The target was a bacterial dinitrogenase iron-molybdenum cofactor biosynthesis protein, or possibly one domain of it. The site lay on two helices and their neighbouring loops, where small hydrophobic patches sat among charged side chains.

Target sequence: MRVAISTLGPTLDDRLDERFGRATYLLVVDPEGRHVKVVDNRTNQQAMQGAGLGAAEKVLEHKARVVLTGHLGPKAFRALHEAGIEGFDGTGMTAREALDAWRAGRLNRLGQADAHQGLG

Starting binder: MNLKEILEEVFEELIREYNVKDPDLIKLLRIIMRHIYLEYAEETNLSPETRERIENELRREARRAVILFRKEDEGEDEDDDD

Predicted structure:
């Protein structure tokens, strides 16, 4: 099982990027953070549109089933949902802190409260 | 043809059939196709009947996604950031 984390830098000690689609990097890791694959997300970061969907495509390609980020827009949330991928809020943490907190069950799921009001 | 190639052909057919031009809808359909592919990628026993069932699953899910996307298209918030 793999976890994708949106980050400002290429290591687990870098801060989590609150943006999902426009994140600088996606780190794809095992739940214990022992094997880190760095995915450059600059193509989506610089996209005129569809960045959230493009990032969701990368997460699926790398077989992640969990996303740690700060915000998911409705289109990104829908795409992750269609792919069976859950999002969690790691705002204010490093990637390692977010991974540890997620493993401990301490992170809130993203989109559940937001989707309650704006789900089409 | 292998399953990946088959699903990519169905994907292209669906793009043409529904005259899909919206880049976001194209990406969503690709995500659906790839998810279905990954559900079956480890299977070594793909009879023609099983392949047809998988293709029809893609067609069904894609049609649903197109209909829903176009109904919700009145939203202009441009959620491509996240």
């Amino acid at each position: 099982m793999r976890v994708a984390i949106s980050t400002l830098g290429p290591t687990l000690d870098d801060r989590l990027d609150e943006r999902f689609g426009r994140a600088t990097y996606l780190l794809v890791v095992d739940p214990e953070g022992r094997h880190v694959k760095v995915v450059d997300n600059r193509t989506n970061q610089q996209a005129m549109q569809g960045a959230g969907l493009g990032a969701a495509e990368k997460v699926l390609e790398h077989k992640a089933r969990v996303v740690l980020t700060g915000h998911l827009g409705p289109k990104a949330f829908r795409a992750l949902h269609e792919a069976g991928i859950e999002g969690f809020d790691g705002t204010g943490m490093t990637a390692r802190e977010a991974l540890d907190a997620w493993r401990a069950g301490r992170l809130n799921r993203l989109g559940q409260a937001d989707a309650h009001q704006g789900l089409g | 043809m292998n399953l990946k190639e088959i699903l990519e052909e169905v994907f292209e057919e669906l793009i043409r059939e529904y005259n899909v031009k919206d880049p976001d809808l194209i990406k969503l359909l690709r995500i659906i196709m790839r998810h279905i592919y990954l559900e079956y990628a480890e299977e070594t026993n793909l009879s023609p009947e099983t392949r047809e069932r998988i293709e029809n699953e893609l067609r069904r899910e894609a049609r649903r996604a197109v209909i829903l996307f176009r109904k919700e298209d009145e939203g202009e918030d441009e959620d491509d950031d996240d």

All structures were computed, and every statement about binding is a prediction, with nothing measured. The binder met the target through its second and third helices and an acidic tail. Each step was compared with the incumbent, the best design up to that point, and its replacements were carried forward only where stated.

Step 1 combined Asp22Glu, Asp24Leu and Leu68Ala and was predicted to impair binding. No reliable pose emerged. Binder Asp24 had lain against target Leu53 and formed a salt bridge with target Lys75, which leucine cannot do. Alanine also shortened a side chain that had rested on target Arg78.

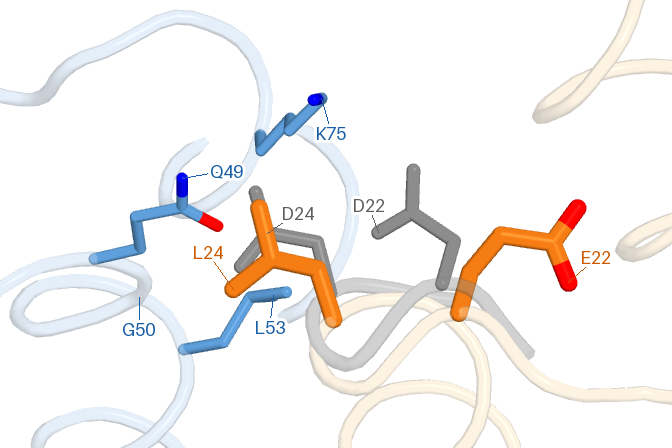
Asp24Leu and Asp22Glu beside target Gln49, Leu53 and Lys75, with old side chains gray, new ones orange and target residues blue. In every panel, a dashed line is a polar contact in that particular model; the text follows the consensus of the predictions, so the two can differ.

In step 2, Ile31Leu, Arg64Lys and Glu72Asp were predicted to impair binding severely, leaving the placement uncertain. Binder Ile31 had packed against target Glu57, and binder Arg64 had paired with target Glu82. Since every charge was preserved, side-chain shape or reach may have mattered.

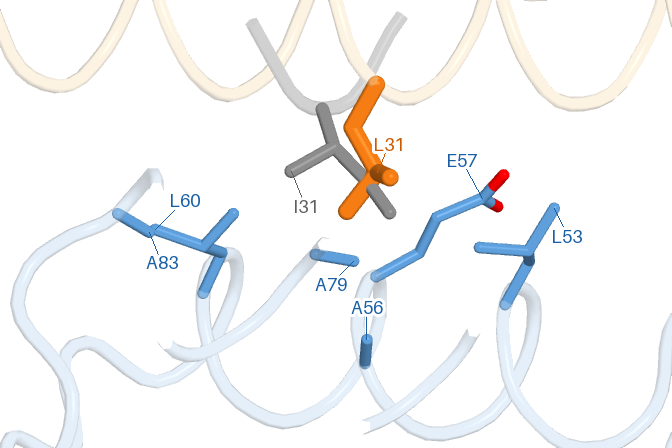
Ile31Leu among target Leu53, Glu57, Leu60 and Ala83.

Step 3 introduced Asp24Asn, Ile32Tyr and Asp79Glu, with a large predicted loss of binding and no trustworthy pose. Asparagine kept the size of binder Asp24 but lacked the charge that attracted target Lys75. Tyrosine added bulk where isoleucine had only grazed target Glu82.

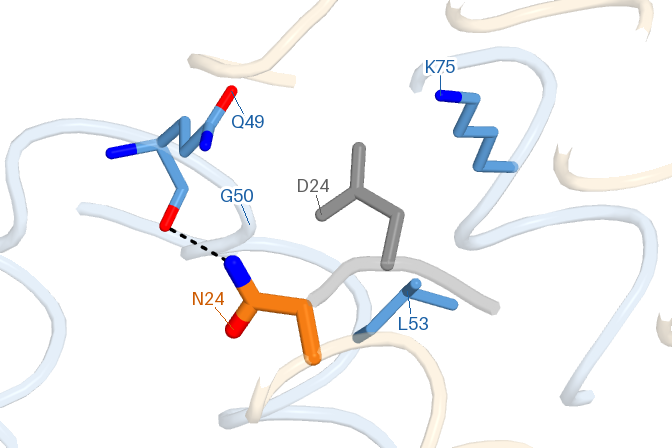
Asp24Asn near target Leu53 and Lys75.

Arg30Ile, Arg64Met and Glu72Arg, in step 4, were predicted to impair binding greatly. The complex could not be modelled with confidence. The binder had given up the arginines that paired with target Glu57 and Glu82, while its new Arg72 may have been repelled by target Arg78.

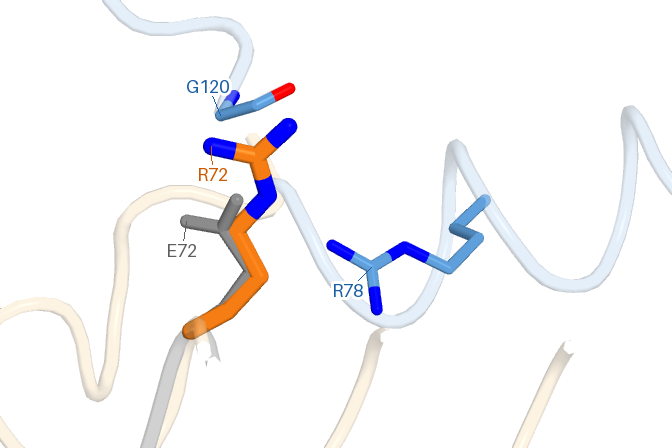
Glu72Arg near target Arg78, overlaid on the earlier pose.

Step 5 brought His35Arg, Asp79Ala and Asp81Pro, which were predicted to improve binding greatly and were carried forward. Like the histidine, binder Arg35 packed on target Ala83, but it also hydrogen-bonded to the backbone of target Glu82. Arginine's long, donor-rich side chain suits the exposed carbonyls at a helix end. Binder Leu28 gained packing against target Arg78 and Glu82, and binder Ile31 against the same glutamate. The replaced tail residues lost their contacts with target Pro74, Gly21 and Arg22, suggesting that these were dispensable, although no single replacement could be credited.

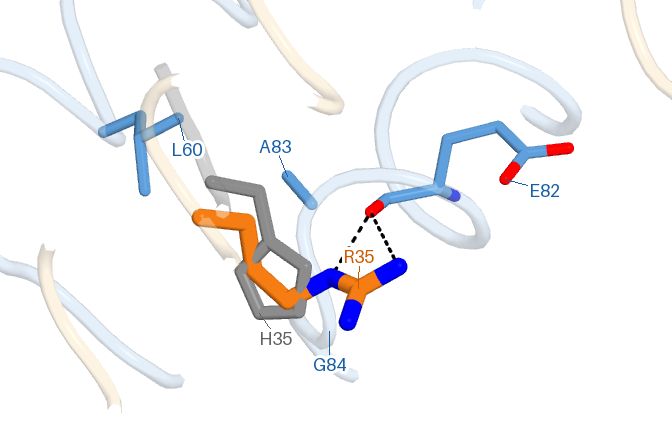
His35Arg beside target Leu60, Glu82 and Ala83.

For step 6, Ile31Ala, Arg34Lys and Asp82Asn, the prediction was sharply impaired binding without a dependable pose. Binder Ile31 had been nestled among target Glu57, Glu82 and Ala83, where alanine would probably leave a gap. The other replaced residues had made little or no contact.

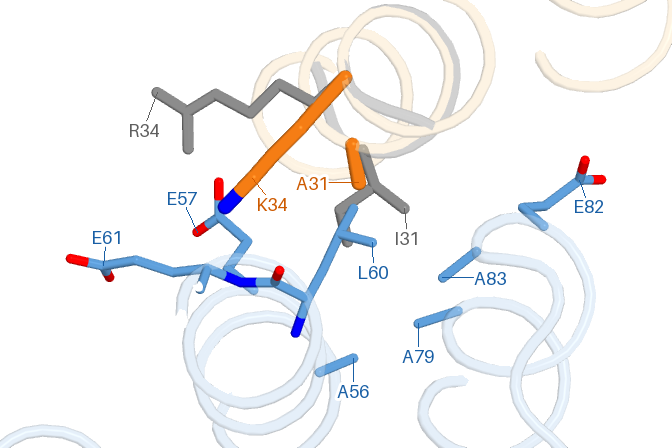
Ile31Ala and Arg34Lys near target Glu57, Glu61 and Ala83, overlaid on the earlier pose.

Step 7 tested Lys27His, Arg35Lys and Asp82Glu and was predicted to impair binding. Binder His27 stayed on target Leu53 and hydrogen-bonded to target Glu57, and binder Lys35 kept the arginine's contacts. Binder Arg34 gained a salt bridge with target Glu61, while binder Ile31 slipped off target Glu82. These shifts did not clearly explain the decline.

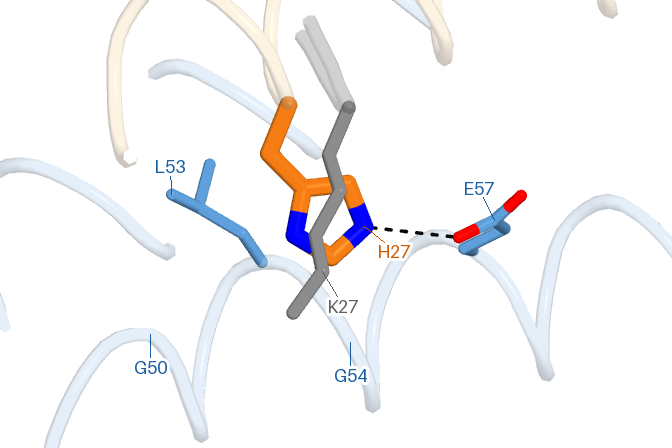
Lys27His near target Leu53 and Glu57.

With Lys27His, Arg34Lys and Glu78Tyr, step 8 left predicted binding essentially unchanged. Binder His27 again hydrogen-bonded to target Glu57. Binder Lys34 formed salt bridges with target Glu57 and Glu61, where the arginine had barely reached the surface. However, binder Arg30 lost its pairing with target Glu57 and binder Ile31 its packing on target Glu82, so gains and losses may have cancelled.

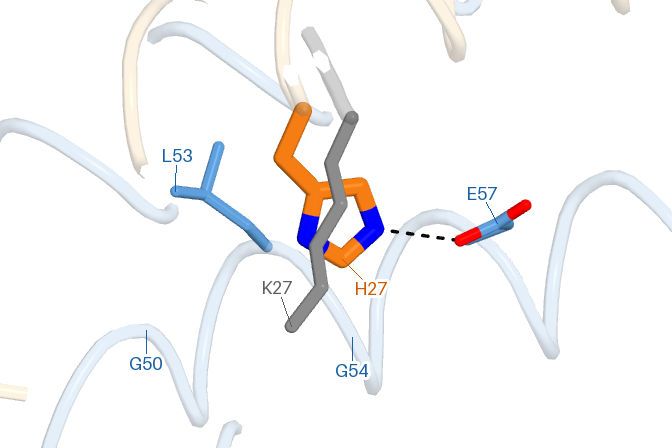
Lys27His beside target Gly50, Leu53 and Glu57.

Step 9, comprising Asp24Ile, Lys27Glu and Leu28Pro, was predicted to impair binding drastically and gave no credible pose. It removed the partner of target Lys75 and put a negative charge near target Glu57. Proline probably also distorted the helix where binder Leu28 had covered target Leu53, Arg78 and Glu82.

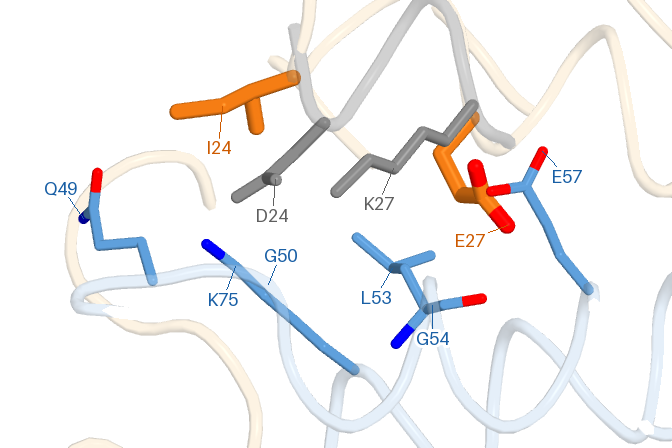
Lys27Glu and Asp24Ile near target Leu53, Glu57 and Lys75, overlaid on the earlier pose.

Ile31Val, Leu38Pro and Leu68Lys followed in step 10, and predicted binding fell steeply, with the pose unresolved. Valine trimmed a central side chain, proline replaced the helical leucine resting on target Leu60, and lysine brought a like charge toward target Arg78.

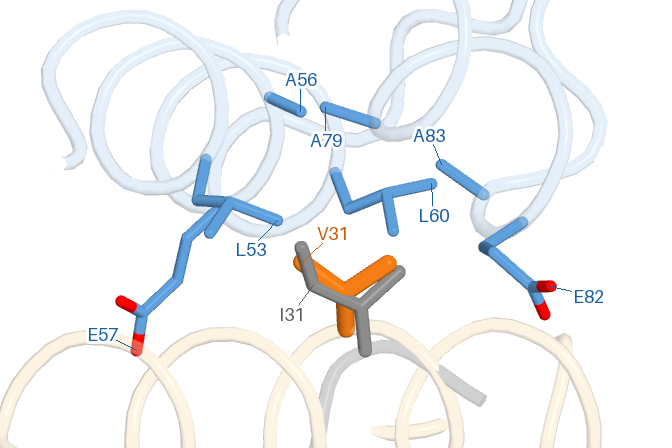
Ile31Val among target Leu53, Glu57, Glu82 and Ala83.

In step 11, Arg30Met, Ile31Met and Arg34Ile were predicted to impair binding heavily. Docking was again uncertain. Positive charges facing target Glu57 were gone, and flexible methionine may have filled the central space less well than branched isoleucine.

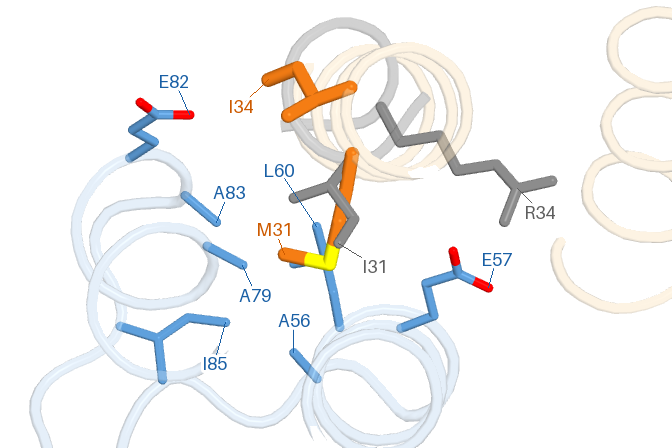
Ile31Met and Arg34Ile near target Glu57, Leu60 and Ala83.

Step 12 joined Ile31Val, Arg35Glu and Leu68Phe, and binding was predicted to be much impaired, with no settled pose. Besides the smaller residue at binder position 31, glutamate could not donate the hydrogen bond that binder Arg35 had made to the backbone of target Glu82.

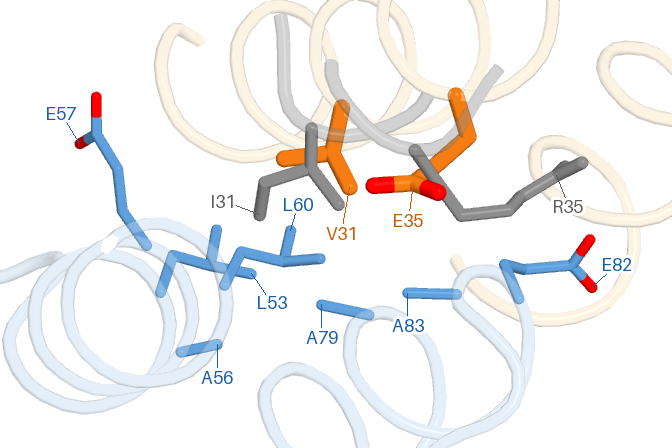
Ile31Val and Arg35Glu near target Leu60, Glu82 and Ala83.

Glu13Arg, Leu68Glu and Asp77Val, in step 13, were predicted to improve binding and entered the incumbent. Binder positions 13 and 77 made no lasting target contact before or after. Leucine at position 68 had only brushed target Arg78, whereas the glutamate lay near the like-charged target Glu82. Attraction to the nearby arginine was conceivable, but the modelled contacts did not account for the gain.

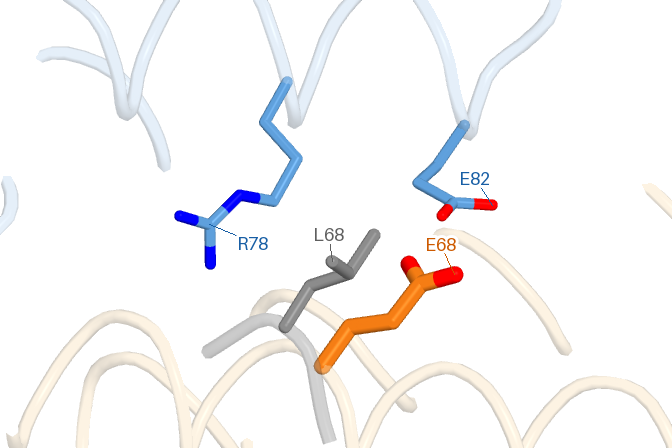
Leu68Glu beside target Arg78 and Glu82.

Step 14 applied Asp24Asn, Arg30Ala and Ile31Met and was predicted to impair binding markedly. No convincing pose remained. The replacements removed the charges paired with target Lys75 and Glu57 and reshaped the central packing residue, and any of these could have been responsible.

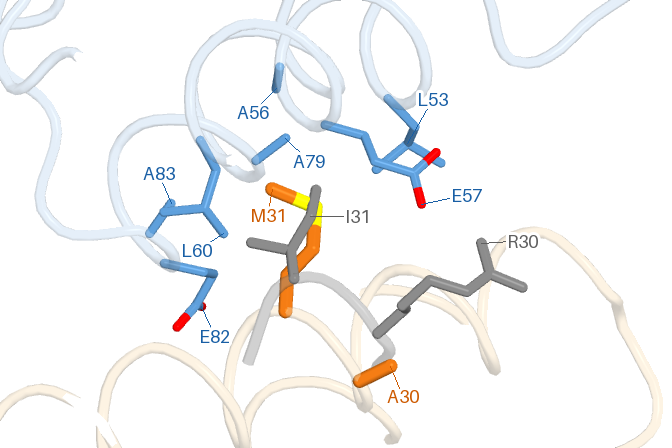
Ile31Met and Arg30Ala near target Leu53, Glu57 and Ala83.

In step 15, Lys27Tyr, Ile32Asn and Arg64Lys were predicted to impair binding severely. The binder adopted a different pose. Its residue 27 left target Leu53 and Glu57 for target Leu60, Ala79, Glu82 and Ala83, while its residue 32 moved from target Glu82 to Glu57. Binder Lys64 lacked the arginine's salt bridge with target Glu82. The new contacts apparently did not make up for the old arrangement.

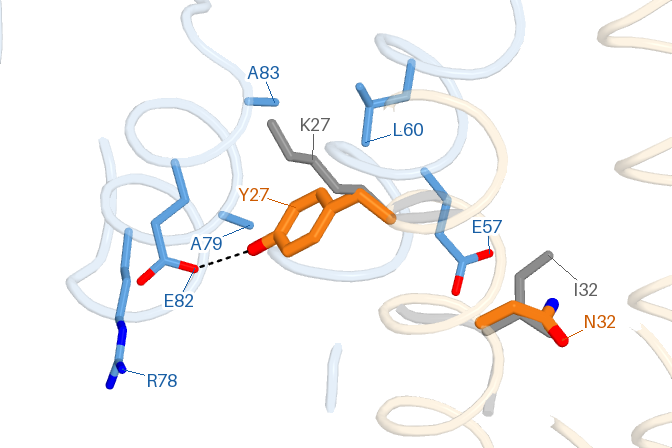
Lys27Tyr and Ile32Asn near target Glu57, Leu60 and Glu82, with the old binder overlaid on the new pose.

Step 16 made Arg34Lys, Phe69Trp and Asp80Ser, which were predicted to improve binding and were retained. Binder Lys34 again bridged target Glu57 and Glu61. The larger ring of binder Trp69 packed on target Lys75, whereas phenylalanine had only skimmed target Arg78. Binder Ser80 gave up the aspartate's contacts with target Lys75, and binder Lys27 came off target Glu57. Because Arg34Lys had also appeared in steps without a gain, the tryptophan or serine may have contributed.

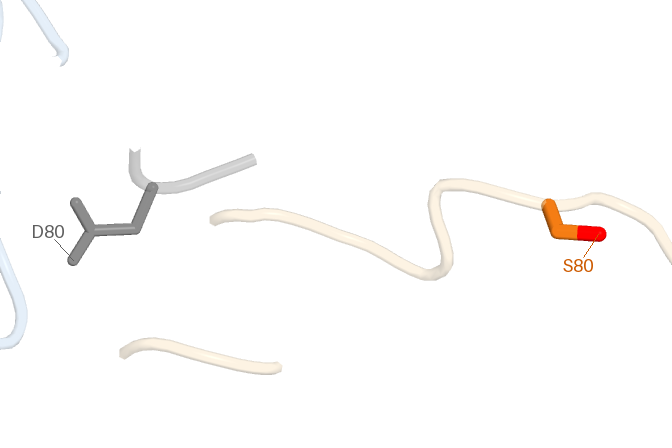
Asp80Ser, with the old binder overlaid on the new pose and no target residue near enough to draw.

Glu8Asp, Lys27Gln and Arg51Leu, in step 17, made no appreciable difference to predicted binding. Binder Gln27 kept the packing on target Leu53 and added a hydrogen bond to target Glu57, suggesting that a positive charge was unnecessary there. The other positions stayed clear of the target.

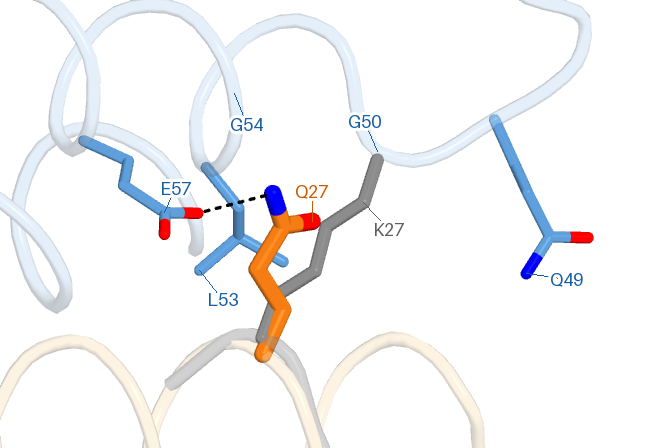
Lys27Gln near target Leu53 and Glu57.

Step 18 combined Asp24Ala, Leu28Arg and Glu68Lys and was predicted to impair binding greatly, without a reliable pose. Alanine could not pair with target Lys75, and arginine put a charge where leucine had packed among target Leu53, Arg78, Ala79 and Glu82. Binder Glu68 had by then formed a salt bridge with target Arg78, which lysine would be expected to repel.

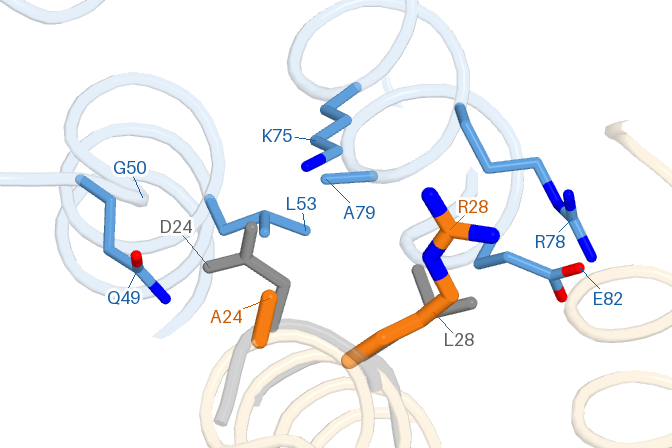
Leu28Arg and Asp24Ala near target Leu53, Lys75 and Arg78, overlaid on the earlier pose.

The best design was that of step 16, which also carried the replacements of steps 5 and 13. Its interface was modelled with confidence, and it was predicted to bind far better than the starting binder.

Final binder: MNLKEILEEVFERLIREYNVKDPDLIKLLRIIMKRIYLEYAEETNLSPETRERIENELRREARRAVIEWRKEDEGEVEASPD

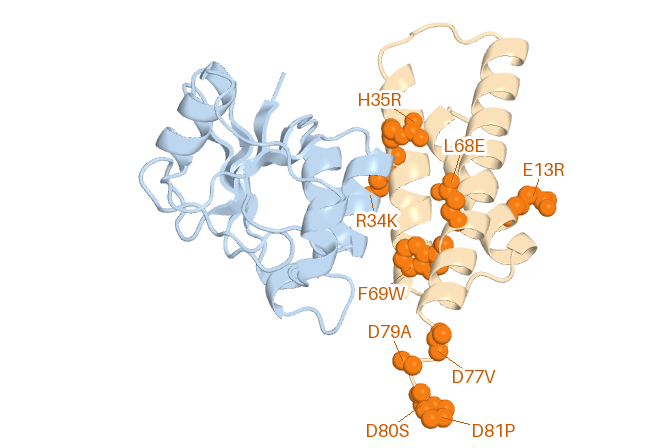
The final complex, with the target pale blue, the binder pale orange and side chains differing from the start as orange spheres.

Although no replacement was tested alone, the predictions favored a hydrophobic centre on the binder's second helix. Leu28 and Ile31 covered the patch around target Leu53, Ala79 and Ala83, flanked by binder Ile32 on target Glu82 and binder Leu38 on target Leu60. Around this centre they favored complementary charges: binder Asp24 for target Lys75, binder Lys34 for target Glu57 and Glu61, binder Arg64 for target Glu82, and binder Glu68 and Glu72 for target Arg78. A long hydrogen-bond donor, preferably arginine, suited binder position 35, and a large aromatic ring suited position 69. Position 27 accepted lysine, histidine or glutamine, and the tail's original contacts appeared expendable. The predictions disfavored every design that replaced binder Asp24, Arg30, Ile31 or Arg64, even conservatively, as well as those with proline in the second helix or added positive charge facing target Arg78.